Q: What is the target?

A: It is a succinylglutamate desuccinylase/aspartoacylase catalytic domain-containing protein from Eubacteriales, possibly just one domain. The site spans a helical surface and neighboring strands and loops.

Q: Here is the target: MEHTPLETSFTIMESGVPGNTILVVGGIHGDETSGWRAADKLKKVKPKTGTLIVLSPANAPGSRKGERNVELYRDLNRSFPGGKKRDLTDELAASIYQKIIEYSPVLVIDLHEASREGDRRDFLGNSLIITDSENIDGLIFDLLLESQDGSLNTSAPFTCYNGTPKGSLNRTVTETLGIPAITVEVSQEDEPDMRIRNHLAVVHRILKFYSME

And the starting minibinder: SEEEAKEFIKLLIKIVEEIIEDLEEEIEENPDSENGPFNRKLLRMMKYVFDYLKELFADDDSEDGKKKYKVAFRIQIQLIEQAKRNLDDDNQ

This is the structural model for those sequences.
């Protein structure tokens, strides 16, 4: 079977109580291992209401090898919504995009890592990269405040930044589907275990905001 | 003194208000710049945080309120600095 492992990567945790659906994505970049390791841990969470869906790893071939891209192909986070180029990366992006339409989550959380070698002026870790959606302003502020006053229990404060590149999961789901998205960027200056804990602290706090914990 | 601290904070709130108003004008004058959409989002968040700061100053004299106030000012400044950098980048 030459099918991607994508169908086996989605894990659905239903509460049995009506509520919101949230999608957590880890491992779009295979070299950002804390993203998919944190997402894997979330597969054991049973939400109090609604449905938690985890895609991890999104880039299974890259994640197995610790590589950013899908093997020798293009950056998955420049390829959404997919469906135009017919290479493996494009097919994977299209499959993920169609599942997001099917699941219709109220929020997509995408777990990443930041290094100082990026091409942005500012170092992105620890940060929340946010979409243009008013209905999560209160959530974003709560995360920033609590990370800085110590109650969120992260290794360091989080900041926020705006905007992700064209073709990224974050930008694509917001611009084409109207679904808010948060990209979590944890600092690669932290030890691997701490990166995972920072991801989990943020995600669990988000679940609490939606009454899912 | 406590009264001197309160007057100083009042001044800081007024200064932040004027900075946000100036940034709002510049952002609204450049809607089609590369960072225009992102700056409008930053402006919205700046106003959200500013409203929170004003409520804390008006309503909460506790030590907890003072700690939250300091953190909220830090967040306020971070958002302002991001918008200023984005506007500078658009001019390059």
């Amino acid at each position: 079977m030459e099918h991607t492992p994508l169908e086996t990567s989605f894990t659905i945790m239903e509460s049995g109580v009506p509520g919101n659906t949230i999608l957590v994505v880890g491992g779009i970049h295979g070299d950002e291992t804390s993203g998919w390791r944190a997402a894997d841990k979330l597969k054991k969470v049973k939400p109090k209401t609604g449905t938690l869906i985890v895609l991890s790893p999104a880039n299974a071939p890259g994640s197995r090898k610790g590589e950013r891209n899908v093997e020798l192909y293009r950056d998955l986070n420049r390829s959404f919504p997919g469906g135009k180029k017919r290479d493996l990366t494009d097919e994977l992006a299209a499959s993920i995009y169609q599942k997001i339409i099917e699941y219709s989550p109220v929020l997509v959380i995408d777990l990443h890592e930041a290094s100082r070698e990026g091409d942005r002026r500012d170092f992105l870790g620890n940060s929340l990269i946010i979409t243009d959606s008013e209905n999560i302003d209160g959530l974003i502020f709560d995360l920033l405040l609590e990370s800085q006053d110590g109650s969120l229990n992260t290794s360091a404060p989080f900041t926020c930044y705006n905007g992700t590149p064209k073709g990224s999961l974050n930008r694509t789901v917001t611009e084409t589907l109207g679904i808010p998205a948060i990209t979590v960027e944890v600092s690669q200056e932290d030890e691997p275990d701490m990166r995972i804990r920072n991801h989990l602290a943020v995600v669990h706090r988000i679940l609490k905001f939606y009454s899912m914990e | 003194s406590e009264e001197e601290a309160k007057e100083f904070i009042k001044l800081l709130i007024k200064i932040v208000e004027e900075i946000i108003e100036d940034l709002e004008e510049e952002i609204e004058e450049n809607p089609d710049s590369e960072n225009g959409p992102f700056n409008r989002k930053l402006l919205r968040m700046m106003k959200y945080v500013f409203d929170y700061l004003k409520e804390l100053f008006a309503d909460d004299d506790s030590e907890d309120g003072k700690k939250k106030y300091k953190v909220a000012f830090r967040i306020q400044i971070q958002l302002i600095e991001q918008a200023k950098r984005n506007l500078d980048d658009d001019n390059q």

How are edits judged?

A: Structures and binding effects all come from computational prediction, not measurement. Residues numbered above 100 are the target's; all others mentioned are the binder's.

Q: What about tyrosine in place of Phe38, which touches Asn162, and methionine in place of Arg44, which salt-bridges Asp132 and Asp137?

A: This step scores far below the start, with no reliable placement on the target. Losing the salt bridges probably contributes.

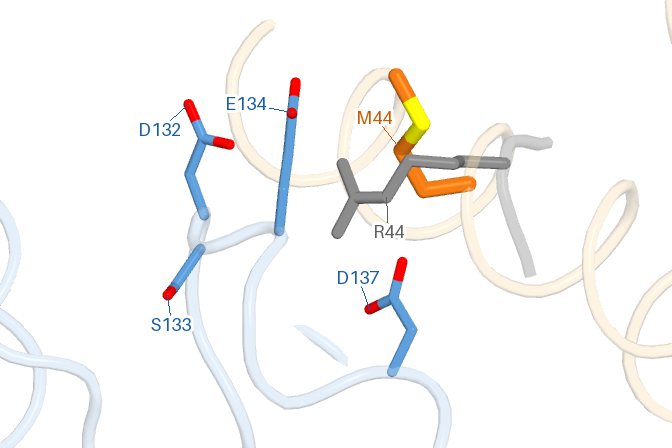
Methionine (orange) in place of Arg44 (gray) appears with target Asp132 and Asp137 (blue). The close-ups each come from a single predicted structure, whose polar contacts are dashed; the text counts only contacts that most of the models share.

Q: Phenylalanine in place of Lys41, against Ile130, Thr131 and Asp132, and threonine in place of Val49, against Phe141?

A: Predicted binding is far better, making this the current lead. Phe41 meets Ile130, Ile140 and Cys160, a nonpolar patch that likely suits a ring better than a charge. Thr49 still touches Phe141.

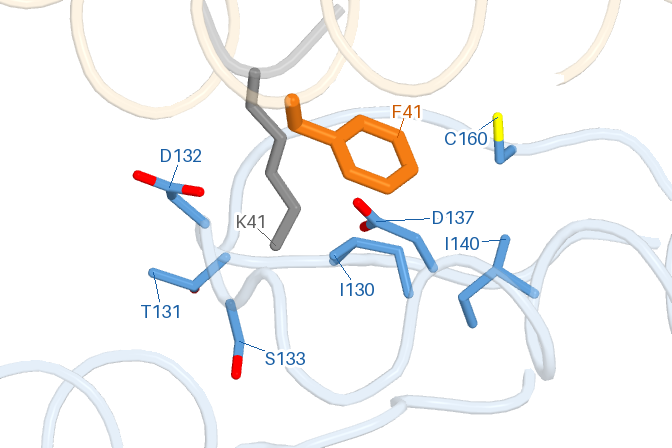
Phenylalanine in place of Lys41 appears with Ile130, Ile140 and Cys160.

Q: Leucine in place of Phe38, now against Tyr161 and Asn162, and valine in place of Tyr52, against Phe141 and Leu145?

A: The modelled interaction gets much weaker. Leu38 loses Tyr161 and Val52 loses Leu145, suggesting insufficient reach.

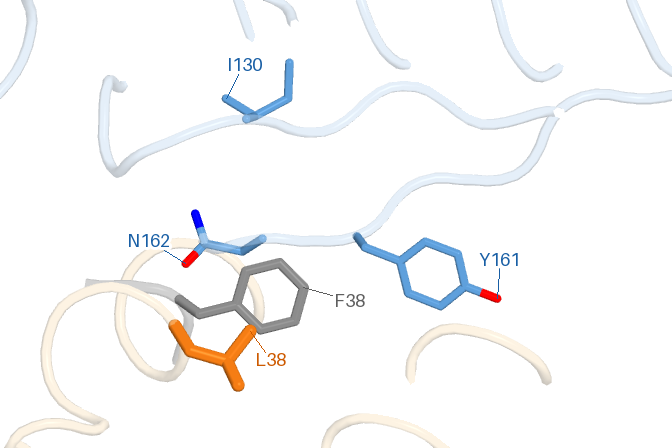
Leucine in place of Phe38 appears with Tyr161 and Asn162.

Q: Tyrosine in place of Phe38, glutamate in place of Gln82, which hydrogen-bonds Cys160's backbone, and, outside the interface, leucine in place of Glu2 and lysine in place of Asn86?

A: They score far below the current lead. Tyr38 keeps its partners, but Glu82 loses the hydrogen bond. The cause is unclear.

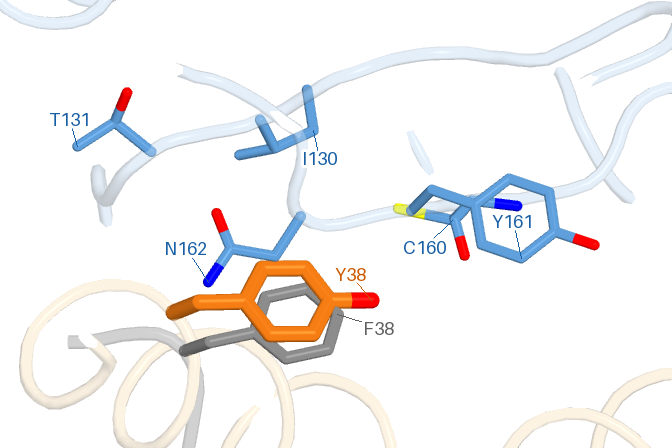
Tyrosine in place of Phe38 appears with Tyr161 and Asn162.

Q: Leucine in place of Phe38, asparagine in place of Phe41, glutamine in place of Arg40, which salt-bridges Asp132, and leucine in place of Ile75, against Leu144 and Leu145?

A: This is computed to be very unfavorable. The bridge disappears, and polar Asn41 misses Ile140 and Cys160, probably leaving that patch poorly covered.

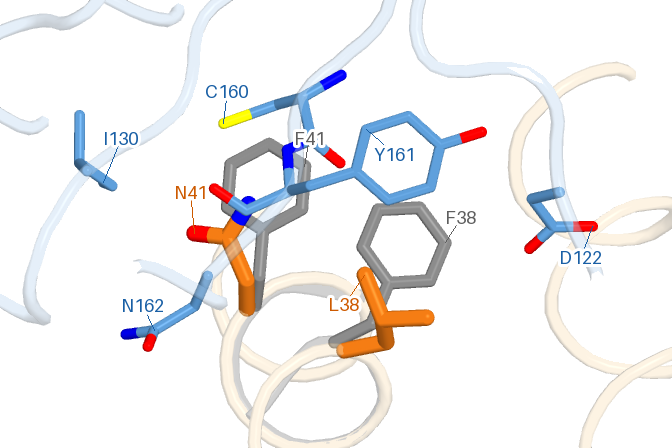
An overlay shows asparagine in place of Phe41 and leucine in place of Phe38 with Ile130 and Tyr161.

Q: Tyrosine in place of Pro37, grazing Asp132; lysine in place of Arg40; glutamate in place of Met45, against Asp137, Ile140 and Phe141; and isoleucine in place of Leu79, grazing Cys160?

A: Predicted binding is far worse, with no dependable arrangement. Glu45 may bury a negative charge beside acidic Asp137.

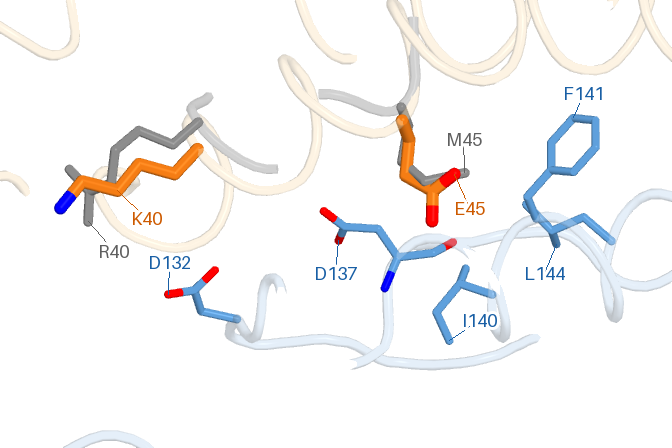
Glutamate in place of Met45 and lysine in place of Arg40 appear with Asp132, Asp137 and Phe141.

Q: Tyrosine in place of Pro37, proline in place of Arg40, methionine in place of Gln82, and aspartate in place of Val71, against Leu145, Gln148 and Asp149?

A: The prediction hardly changes, so the current lead stays. The binder shifts: Asp71 misses Leu145 and Pro40 makes no bridge, but Arg44 gains one to Glu134, perhaps compensating.

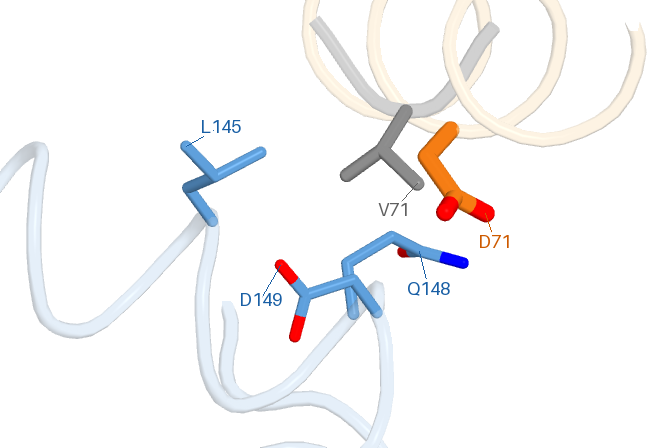
Aspartate in place of Val71 appears with Gln148 and Asp149.

Q: Valine in place of Thr49, isoleucine in place of Val71, glutamate in place of Gln82, and tyrosine in place of Lys68, which brushes Leu145?

A: This is predicted to boost binding and becomes the current lead. Tyr68 touches Leu145 and hydrogen-bonds Asp149, while Glu82 salt-bridges Arg121; either may help. Val49 and Ile71 keep their predecessors' partners.

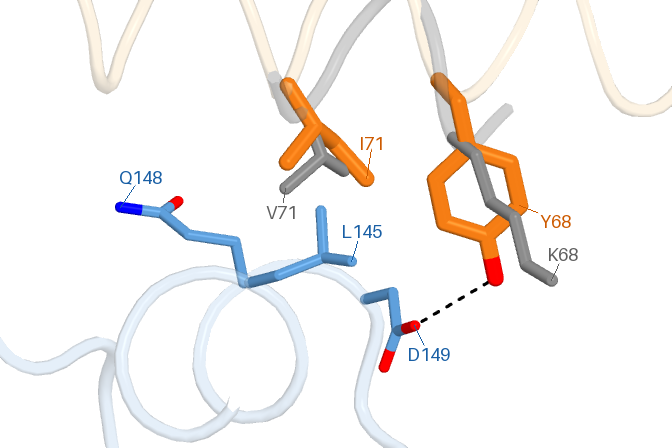
Isoleucine in place of Val71 and tyrosine in place of Lys68 appear with Leu145 and Asp149.

Q: Glutamate in place of noncontacting Lys14, methionine in place of Val49, against Phe141, and valine in place of Ile75, against Leu144, Leu145 and Gln148?

A: The modelled interaction gets weaker. Met49 and Val75 retain those neighbors, but Tyr68 loses Leu145 and its hydrogen bond, possibly reflecting a poorer fit.

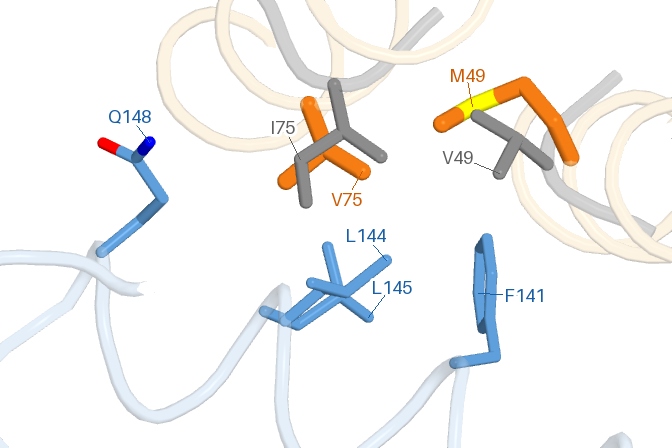
Valine in place of Ile75 and methionine in place of Val49 appear with Phe141 and Leu144.

Q: Valine in place of Phe38, glutamate in place of Arg44, tryptophan in place of Tyr52, and isoleucine in place of Arg85, which salt-bridges Asp122?

A: This scores far below the current lead, and its placement is uncertain. Glu44 plausibly repels the aspartates that arginine paired with.

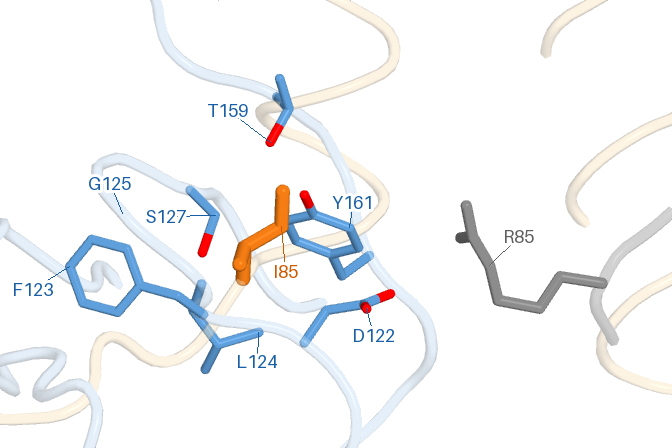
Isoleucine in place of Arg85 is overlaid on the earlier pose with Asp122 and Tyr161.

Q: Asparagine in place of Phe38, now against Ile130, Tyr161 and Asn162, and lysine in place of Tyr52, against Phe141 and Leu145?

A: The pair is predicted to diminish binding sharply. The binder moves and both newcomers only graze the target, suggesting the aromatic packing matters.

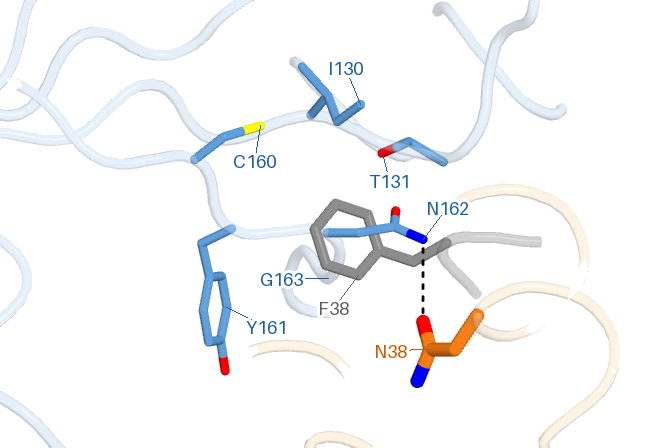
Asparagine in place of Phe38 appears with Tyr161 and Asn162.

Q: Methionine in place of Pro37; tryptophan in place of Met45; phenylalanine in place of Tyr48, against Asp137, Gly138 and Phe141; and aspartate in place of Lys67, grazing Asp149?

A: The step is computed to be highly unfavorable, yielding no trustworthy complex. Tryptophan may be too bulky for Met45's space.

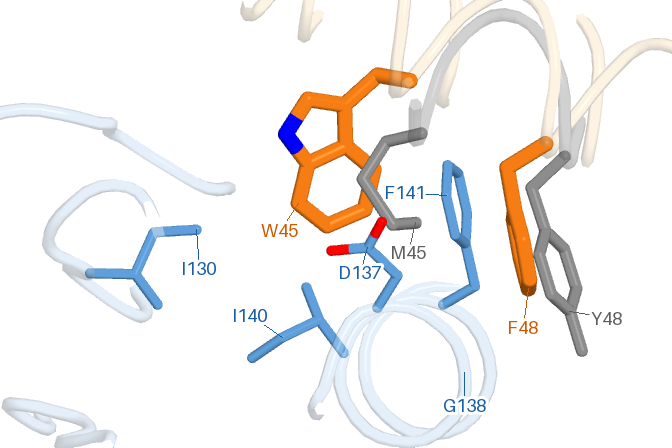
Tryptophan in place of Met45 and phenylalanine in place of Tyr48 appear with Ile140 and Phe141.

Q: Methionine in place of both Tyr48 and Ile75, which lie along the target's helical surface, and lysine in place of Tyr68, Asp149's partner?

A: This is predicted to bind better and becomes the current lead. Met48 touches Asp137 and Phe141, Met75 touches Leu144, Leu145 and Gln148, and Lys68 has no steady partner. Contacts don't explain the gain; flexible methionines may fit more closely.

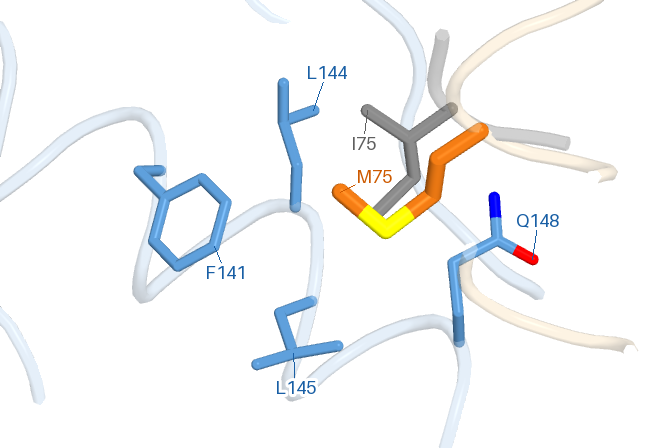
Methionine in place of Ile75 appears with Leu144, Leu145 and Gln148.

Q: Tyrosine in place of Phe38, now against Cys160, Tyr161 and Asn162, and leucine in place of Met48?

A: Predicted binding is worse. Leu48 keeps Asp137 and Phe141, but the binder shifts and Tyr38 retains only Asn162. Its hydroxyl may be hard to accommodate.

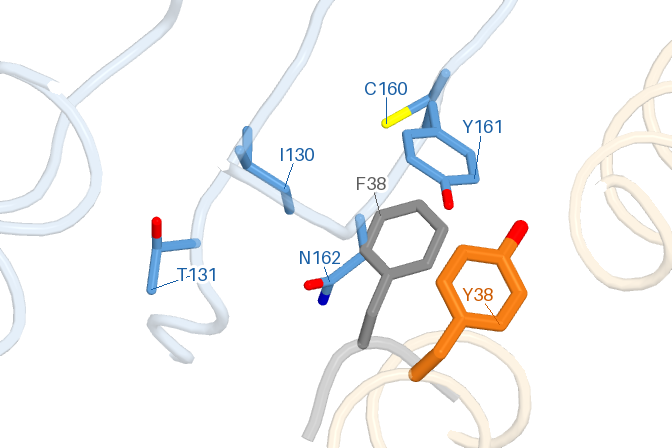
Tyrosine in place of Phe38 appears with Cys160, Tyr161 and Asn162.

Q: Glutamine in place of both Met45, against Asp137, Ile140 and Phe141, and Asp60, a noncontacting loop residue?

A: The modelled interaction gets far weaker. In a shifted complex, Gln45 hydrogen-bonds Asp137's backbone but loses Ile140, apparently a poor trade for nonpolar packing.

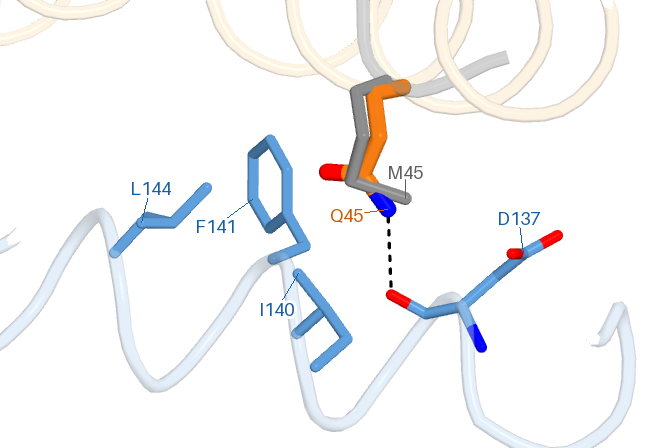
Glutamine in place of Met45 appears with Asp137 and Ile140.

Q: Glutamine in place of Met45 and leucine in place of Met48, both touching Phe141, with tyrosine in place of noncontacting Phe50?

A: This scores far below the current lead. Leu48 keeps its partners while Gln45 again misses Ile140, pointing toward position 45.

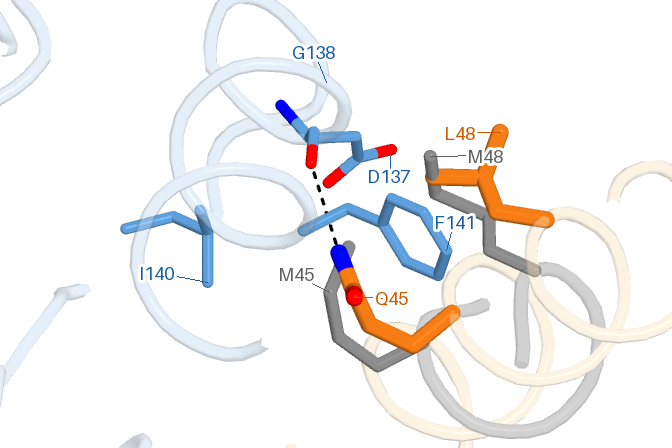
Glutamine in place of Met45 and leucine in place of Met48 appear with Asp137 and Phe141.

Q: Threonine in place of Phe38, and arginine in place of Ile71, against Gln148 and Asp149?

A: Predicted binding is much worse, although Arg71 salt-bridges Asp149 and Thr38 hydrogen-bonds Asn162's backbone. The binder shifts, and these bonds seemingly cannot replace the lost packing.

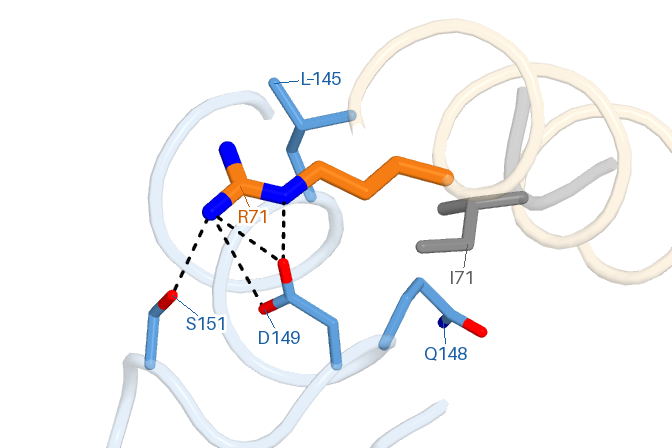
Arginine in place of Ile71 appears with Asp149 and Ser151.

Q: Histidine in place of Arg44, still bridging Asp132 and Asp137, tryptophan in place of Met48, and asparagine in place of Ile71?

A: Together they are computed to be strongly unfavorable, leaving the binder's position unresolved. Shorter, mostly neutral histidine probably cannot sustain those bridges.

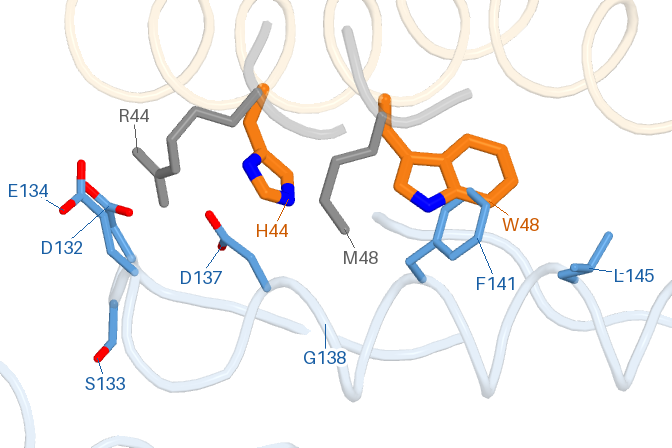
Histidine in place of Arg44 and tryptophan in place of Met48 are overlaid on the earlier pose with Asp132, Asp137 and Phe141.

Q: Which design is best overall?

A: The current lead, carrying Phe41, Met48, Ile71, Met75 and Glu82, is predicted to bind far better than the start, with a confidently modelled interface: SEEEAKEFIKLLIKIVEEIIEDLEEEIEENPDSENGPFNRFLLRMMKMVFDYLKELFADDDSEDGKKKYKIAFRMQIQLIEEAKRNLDDDNQ

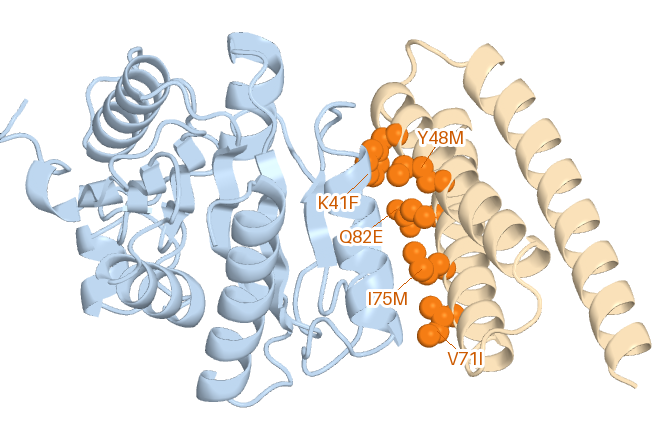
The final complex shows the target in pale blue, the binder in pale orange and changed side chains as orange spheres.

Q: What does this target want from a binder?

A: Edits came in groups, so individual roles are inferred. On the binder's second helix, the predictions favor Phe38 against Tyr161 and Asn162, Phe41 on the Ile130 patch, and positive Arg44 between Asp132 and Asp137. Around Phe141, they favor nonpolar Met45, Met48 and Val49, plus aromatic Tyr52.

On the third helix, they favor nonpolar Ile71 and Met75 along the stretch from Leu144 to Asp149, with Gln78 hydrogen-bonding Gln148. They disfavor designs that replace Phe38 or Tyr52, remove Arg44's charge, make position 41 polar, or put polar or bulky side chains at 45.